The target was a bacterial DUF1643 domain-containing protein: MPADPIAAAAADTAALDLFTAGTAVLSPCGTYRYELRRVWGDPTRLACWIMLNPSRADATADDPTIRRCVGYAKAWQLGGIVVRNLFALRATDPAALADHSDPIGPDNDHWLTTPAPAAVTVAAWGVHGTRHGRDQHVRALLAARGITLHHLGALTRDGCPRHPLYLPASAQLRPLPPASAPYSTTRGVSDHD

The starting design was a 63-residue minibinder: MSEEEKEKEEKIEDAAVEVLLKVLKKNPELYDYEDEIYEAEDGKVYLKIYDEDGKLLGTYRLL

A model of the two together, with the target as the first chain:
């Protein structure tokens, strides 16, 4: 819910827009943002985005990356988005991820695996998602819960799903190929067969 | 793919995202932009950004 329903009521024609306002799950100190939602249509049909990390902009700020994700979801005729991240640390500069003692956040794995009414789950974390094997860890967490990932457009040469701003509006959803396990002859204790 | 090619791809993506964030902040109604990345004969890499009507908003050097 937006923090000020009076502002929304002052624009009665924007009553439908009350449900396009973002909601966010923040840590109590505000250091981490675990989830962001924006809903404008059917709340049971969302696009779930898993990106690198949230910016310092909160759910009420105009964020170009969030705006791009909304644009894709609207083109897919979905009713909203839910955004989660490999790292929950709110940072404008990705270098802050390297400098912080816990860029993931203590509750982030819980939020990543919490059920959401997602019609599709899209990986879009870019080349920096491989830091400390984090992308592989999150992919394993989601696979254990039966959540399959898609990506948009071309992957990087190392198989990373690209940042939403780096992709054309015409990019097509594709299933994300299984991750390679660097230390195992069996992936997740099972063969690919 | 060589380590140098991997580093170049990473630098291009990081630079492109940075440029796109700046451009989109200056153009808050722009949802459906298109972009194009190309390498010029001098080896420099550029990003072109177009608005929803196909009008070129700008060309930005990435490398």
């Amino acid at each position: 819910m937006p923090a000020d329903p009076i502002a929304a009521a002052a624009a009665d024609t924007a009553a439908l827009d009350l449900f396009t306002a973002g909601t966010a799950v923040l840590s109590p100190c505000g250091t981490y943002r675990y989830e962001l939602r924006r809903v404008w249509g059917d709340p049971t049909r969302l696009a779930c985005w898993i990106m690198l990390n949230p910016s310092r902009a909160d759910a009420t700020a105009d964020d170009p990356t969030i705006r791009r994700c909304v644009g894709y979801a609207k083109a897919w005729q979905l009713g909203g988005i839910v955004v989660r991240n490999l790292f929950a640390l709110r940072a404008t500069d990705p270098a802050a991820l390297a400098d912080h003692s816990d860029p993931i956040g203590p509750d982030n794995d819980h939020w990543l695996t919490t059920p959401a009414p997602a019609a599709v789950t899209v990986a879009a974390w870019g080349v920096h998602g491989t830091r400390h094997g984090r992308d592989q860890h999150v992919r394993a967490l989601l696979a254990a819960r039966g959540i399959t990932l898609h990506h948009l457009g071309a992957l990087t040469r190392d198989g990373c799903p690209r940042h939403p701003l780096y992709l054309p509006a015409s990019a097509q959803l594709r299933p994300l190929p299984p991750a390679s396990a660097p230390y195992s002859t069996t992936r997740g204790v099972s063969d690919h067969d | 793919m060589s380590e140098e090619e991997k580093e170049k791809e990473e630098k291009i993506e990081d630079a492109a995202v940075e440029v796109l964030l700046k451009v989109l902040k200056k153009n808050p109604e722009l949802y459906d932009y298109e972009d194009e990345i190309y390498e010029a004969e001098d080896g420099k890499v550029y990003l072109k950004i177009y608005d929803e009507d196909g009008k070129l908003l700008g060309t930005y050097r990435l490398l």

The site took in the target's helical stretch from P64 to G71, residues G126 to H128, and much of the run from T156 to S170. It mixed basic side chains (R67, R68, R157, R162) with nonpolar and aromatic ones (P64, V127, L165, Y166, P168). All structures and binding outcomes here were computed, and none was measured.

The first variant, E9D, E13L and E34Y, yielded a binder predicted to grip less firmly than its parent, meaning the best design so far, here the starting one. Neither could be placed reliably on the target, so contacts offered no explanation.

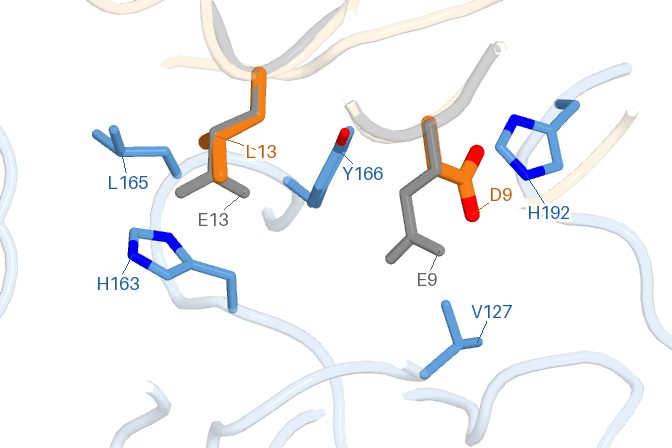
E13L and E9D near target V127, H163, L165 and Y166, with the old binder overlaid on the new pose, old side chains in gray, new ones in orange and target residues in blue. Dashes in these pictures mark polar contacts in a single prediction; the text goes by what most predictions agree on, which may be fewer bonds.

The binder bearing K6H, I12R, L20W and N27W also underperformed the parent in the predictions. Despite two large new aromatic side chains, it still had no clear binding mode to interpret.

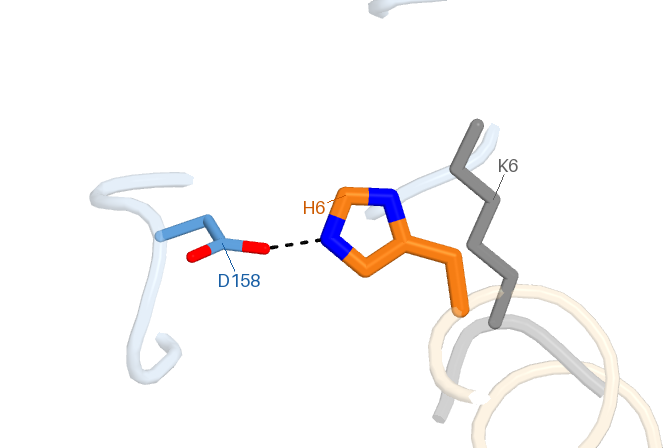
K6H near target D158.

For L21E, K25E and D32N, predicted binding was higher, and this variant became the parent. The binder now had a defined position. On its first helix, E21 lay against target P64 and L165 while E25 grazed P64 and R67, and in the following loop N32 met target A169. The added negative charge may have suited this arginine-rich surface, though no single change could be credited.

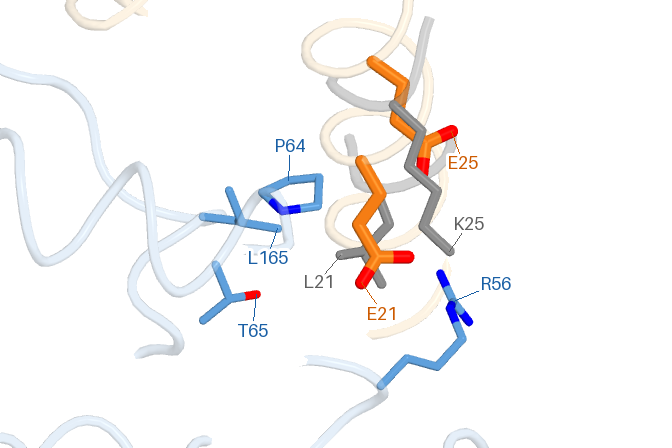
L21E and K25E beside target R56, P64, T65 and L165.

With E9D, L24A and Y33N, modelled binding was essentially unaffected, and the parent stayed. D9 traded contacts with target T156 and the R157 backbone for a salt bridge to R157. A24 kept the leucine's contacts, while N33 held hydrogen bonds to target R68 and A169 but lost the tyrosine's packing on R68 and its bond to the L165 backbone. Gains and losses may have cancelled.

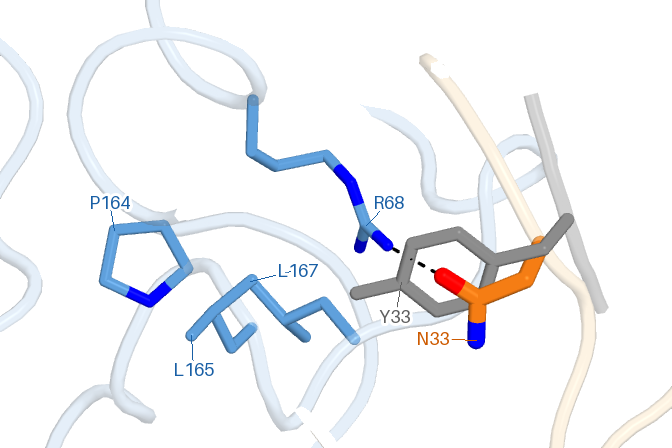
Y33N beside target R68, P164, L165 and L167.

The interface with I37V was computed to be better than the parent's, and the change was kept. Both side chains, on the binder's first strand, rested against target Y166, and a backbone hydrogen bond from binder P28 to target R67 disappeared. Valine, one carbon smaller, may have fitted the ring more comfortably, but the contacts did not explain the gain.

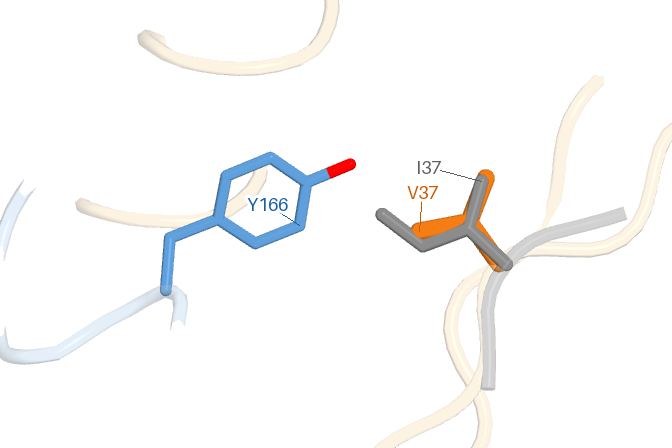
I37V beside target Y166.

E13W was expected to leave the binder far less able to bind. In the parent, this helix glutamate lay across target G126, V127 and Y166 and hydrogen-bonded to the V127 backbone. With tryptophan, no reliable placement remained. The bulky indole probably could neither fit there nor accept that bond.

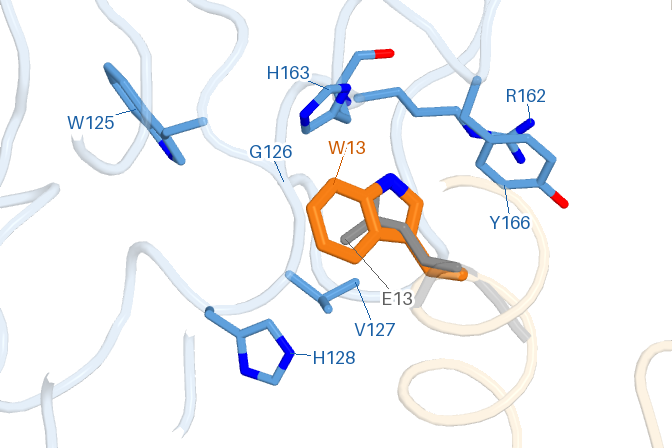
E13W, overlaid on the parent's pose, near target G126, V127 and Y166.

E13A gave a binder predicted to hold the target far less firmly, again without a settled position. Alanine could hardly have crowded the site, which suggested that the glutamate's own reach and hydrogen bond mattered.

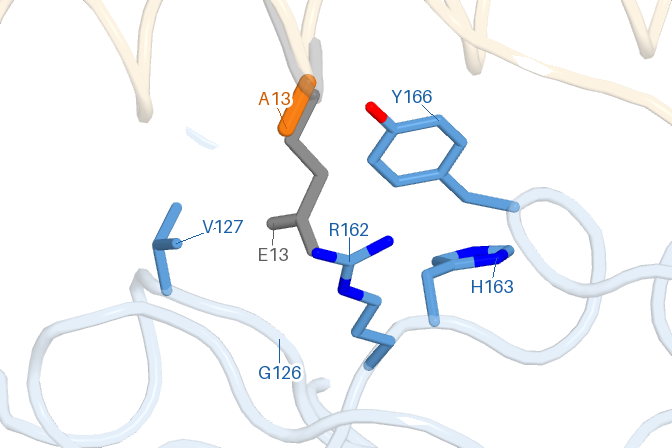
E13A, overlaid on the parent's pose, near target G126, V127 and Y166.

The variant carrying L20Y and E25K fell far short of the parent in predicted binding. Y20 kept the leucine's contact with target L165 and added Y166, K25 touched target P64 as the glutamate had, and binder K6 lost target D158. The contacts hardly accounted for so large a drop, which could have reflected the bulkier ring, the reversed charge or both.

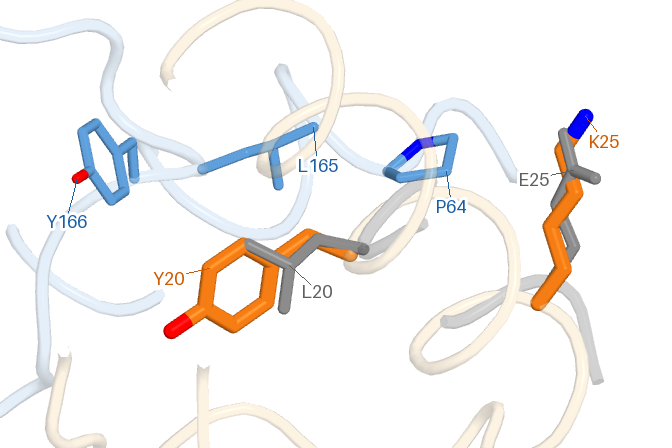
L20Y and E25K beside target P64, L165 and Y166.

For E13R, Y31R, Y33L and E34Q, computed binding was far lower, and the binder could no longer be docked with confidence. Besides E13, these changes removed the Y33 side chain, which had bonded to target R68 and L165, and altered E34, which had bonded to target S170. They also brought two arginines toward a basic surface. Any of these could have contributed.

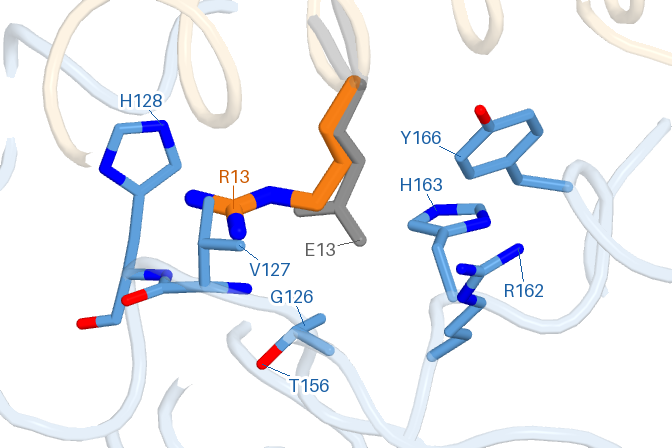
E13R, overlaid on the parent's pose, near target V127, R162 and Y166.

With Y31F and D35P, predicted binding improved, and both were carried forward. Y31 had leaned on target R67, whereas F31, lacking the hydroxyl, settled against R68, G71, Y72 and A169 and kept its backbone bond to R68. On the binder's first strand, D35 had only skimmed the surface, but P35 sat against target Y166, L167 and P168. Both plausibly improved nonpolar packing, although their shares could not be separated.

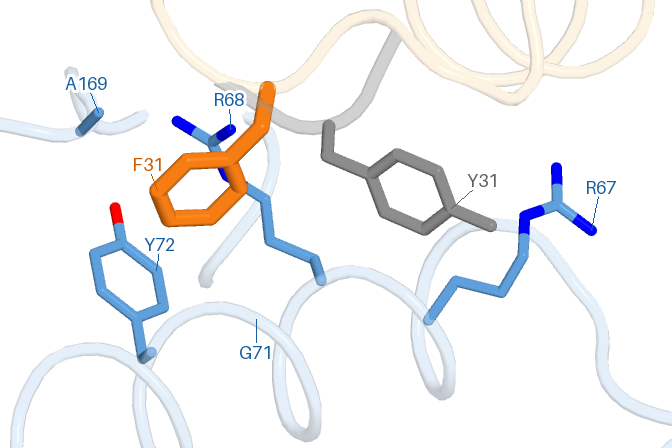
Y31F beside target R67, R68, G71, Y72 and A169.

The interface with M1E and L20H was modelled as far worse, with no dependable binding position. The terminal M1 had touched target R157, and L20 had covered target L165. A polar histidine may have been a poor partner for that leucine, but the two changes were not tested apart.

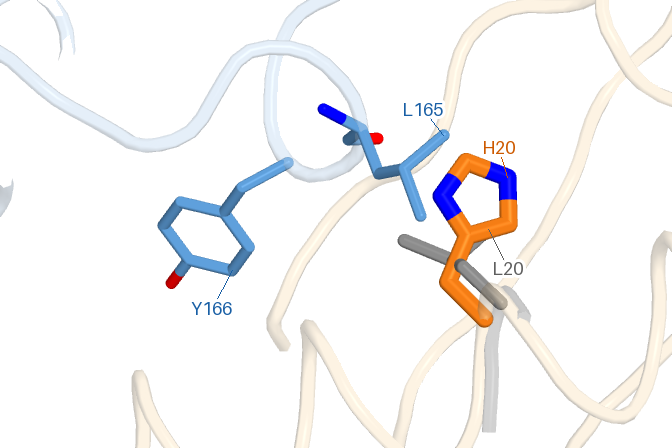
L20H, overlaid on the parent's pose, near target L165 and Y166.

The E5P, E9V and L20I variant was expected to be much less able to bind. E5 had formed a salt bridge with target R157, and E9 had bonded to the R157 backbone and paired with R162. Neither replacement kept a steady contact, while I20 still met target L165. Losing both charge pairs was a likely cause, and proline may also have disturbed the helix.

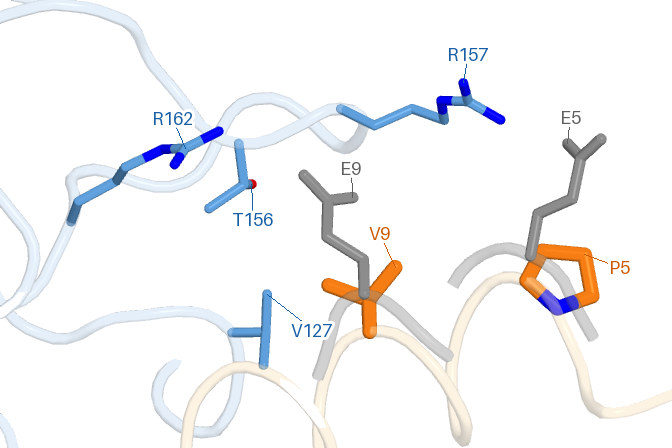
E9V and E5P near target V127, T156, R157 and R162.

D14E yielded a binder with a far weaker predicted grip. The aspartate had rested against target H128 and hydrogen-bonded to it, whereas the glutamate variant had no trustworthy placement. Since the charge was the same, the extra methylene presumably spoiled a closely spaced contact.

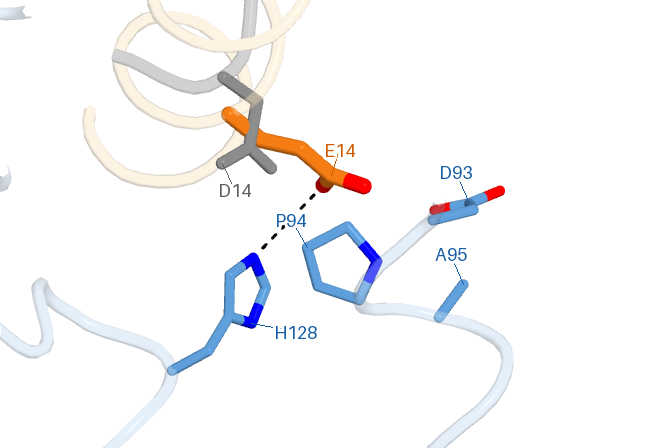
D14E near target D93, P94, A95 and H128.

The binder bearing V17N, E21F and L24E underperformed the parent by a wide computed margin. Yet N17 still touched target H163, F21 spread from target L165 onto R56, D63 and P64, and E24 added a salt bridge to target R68. The contacts did not explain the loss, though partly burying polar groups in place of valine and leucine may have been costly.

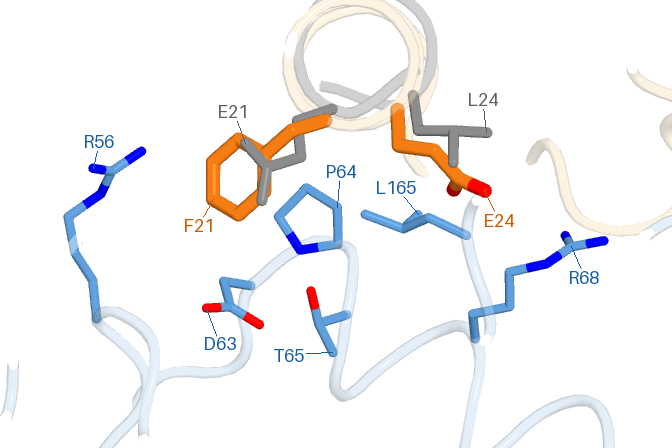
L24E and E21F beside target R56, D63, P64, R68 and L165.

For V17L, E34D, D51N and G58N, predicted binding was higher, and all four passed into the parent. The longer L17 reached target Y166 as well as H163, and D34 stayed against target P168 while gaining a hydrogen bond to the A169 backbone. Binder positions 51 and 58 made no lasting contact before or after, so the first two changes were the likelier contributors.

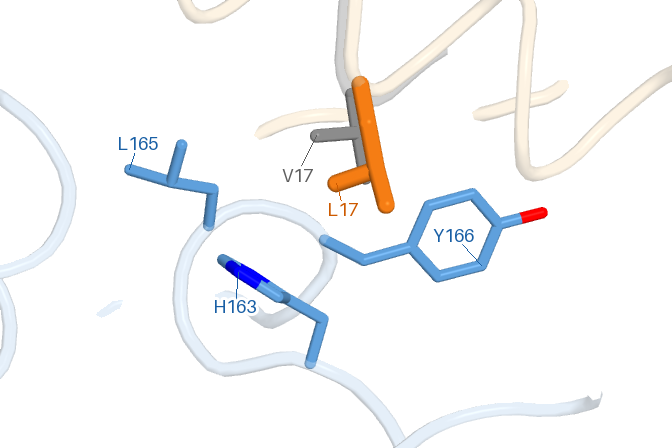
V17L beside target H163, L165 and Y166.

With E13D, modelled binding suffered. The shorter acid touched and hydrogen-bonded to target Y166, but gave up G126, V127 and the bond to the V127 backbone. Charge alone was apparently not enough, and glutamate's length seemed necessary to reach that backbone.

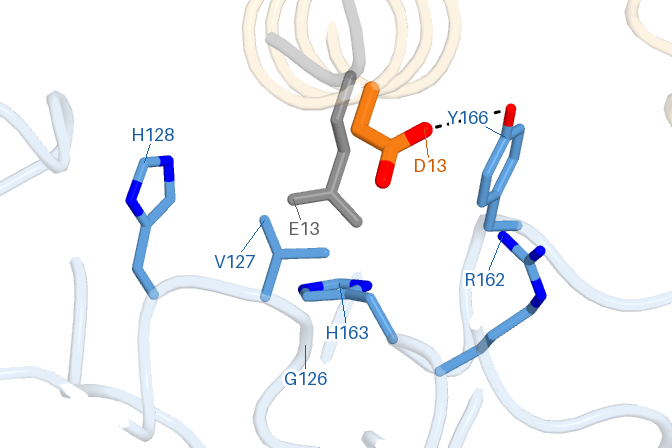
E13D beside target G126, V127 and Y166.

The interface with E25K alone was predicted to be about equal to the parent's, and the change was not kept. Either side chain lay against target P64, probably through its aliphatic stem. This pointed to L20Y as the more likely culprit in the earlier pairing, although the parent had changed since then.

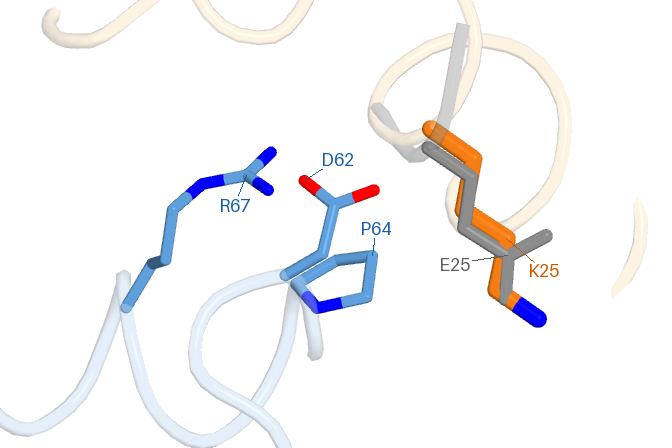
E25K near target D62, P64 and R67.

The best design therefore combined V17L, L21E, K25E, Y31F, D32N, E34D, D35P, I37V, D51N and G58N. It had a confidently modelled interface and was predicted to bind far better than the start. Its sequence was: MSEEEKEKEEKIEDAALEVLEKVLEKNPELFNYDPEVYEAEDGKVYLKIYNEDGKLLNTYRLL

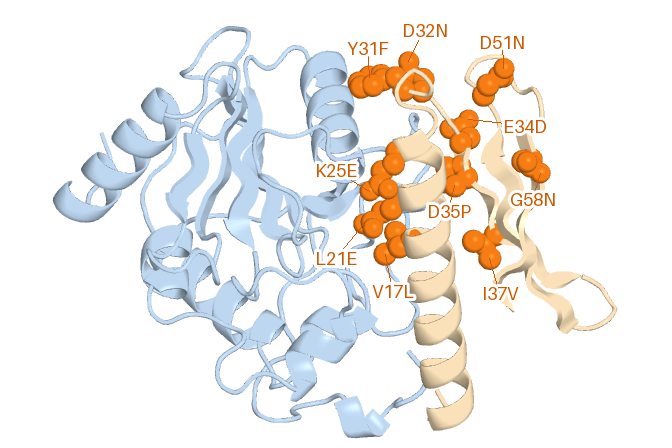
The final complex, with the target in pale blue, the binder in pale orange and side chains that differ from the start as orange spheres.

The predictions favored a binder helix with an acidic first half: E5 and E9 paired with target R157 and R162, E13 reaching the target's V127 backbone, and D14 against target H128. Length counted as well as charge, with glutamate preferred at 13 and aspartate at 14. Farther along, they favored moderately sized nonpolar side chains, with binder L17, L20, L24, P35 and V37 covering target P64, H163, L165 and Y166. Binder F31 and Y33 held the region around target R68, and D34 bonded to the target's A169 backbone, while position 25 tolerated either charge.

The clearest things to avoid were resizing or replacing the acids at 13 and 14. On the weaker evidence of combined changes, the predictions also disfavored removing the acids at 5 and 9, placing rings at 20, and putting polar side chains at 17 and 24, even when a variant made more contacts.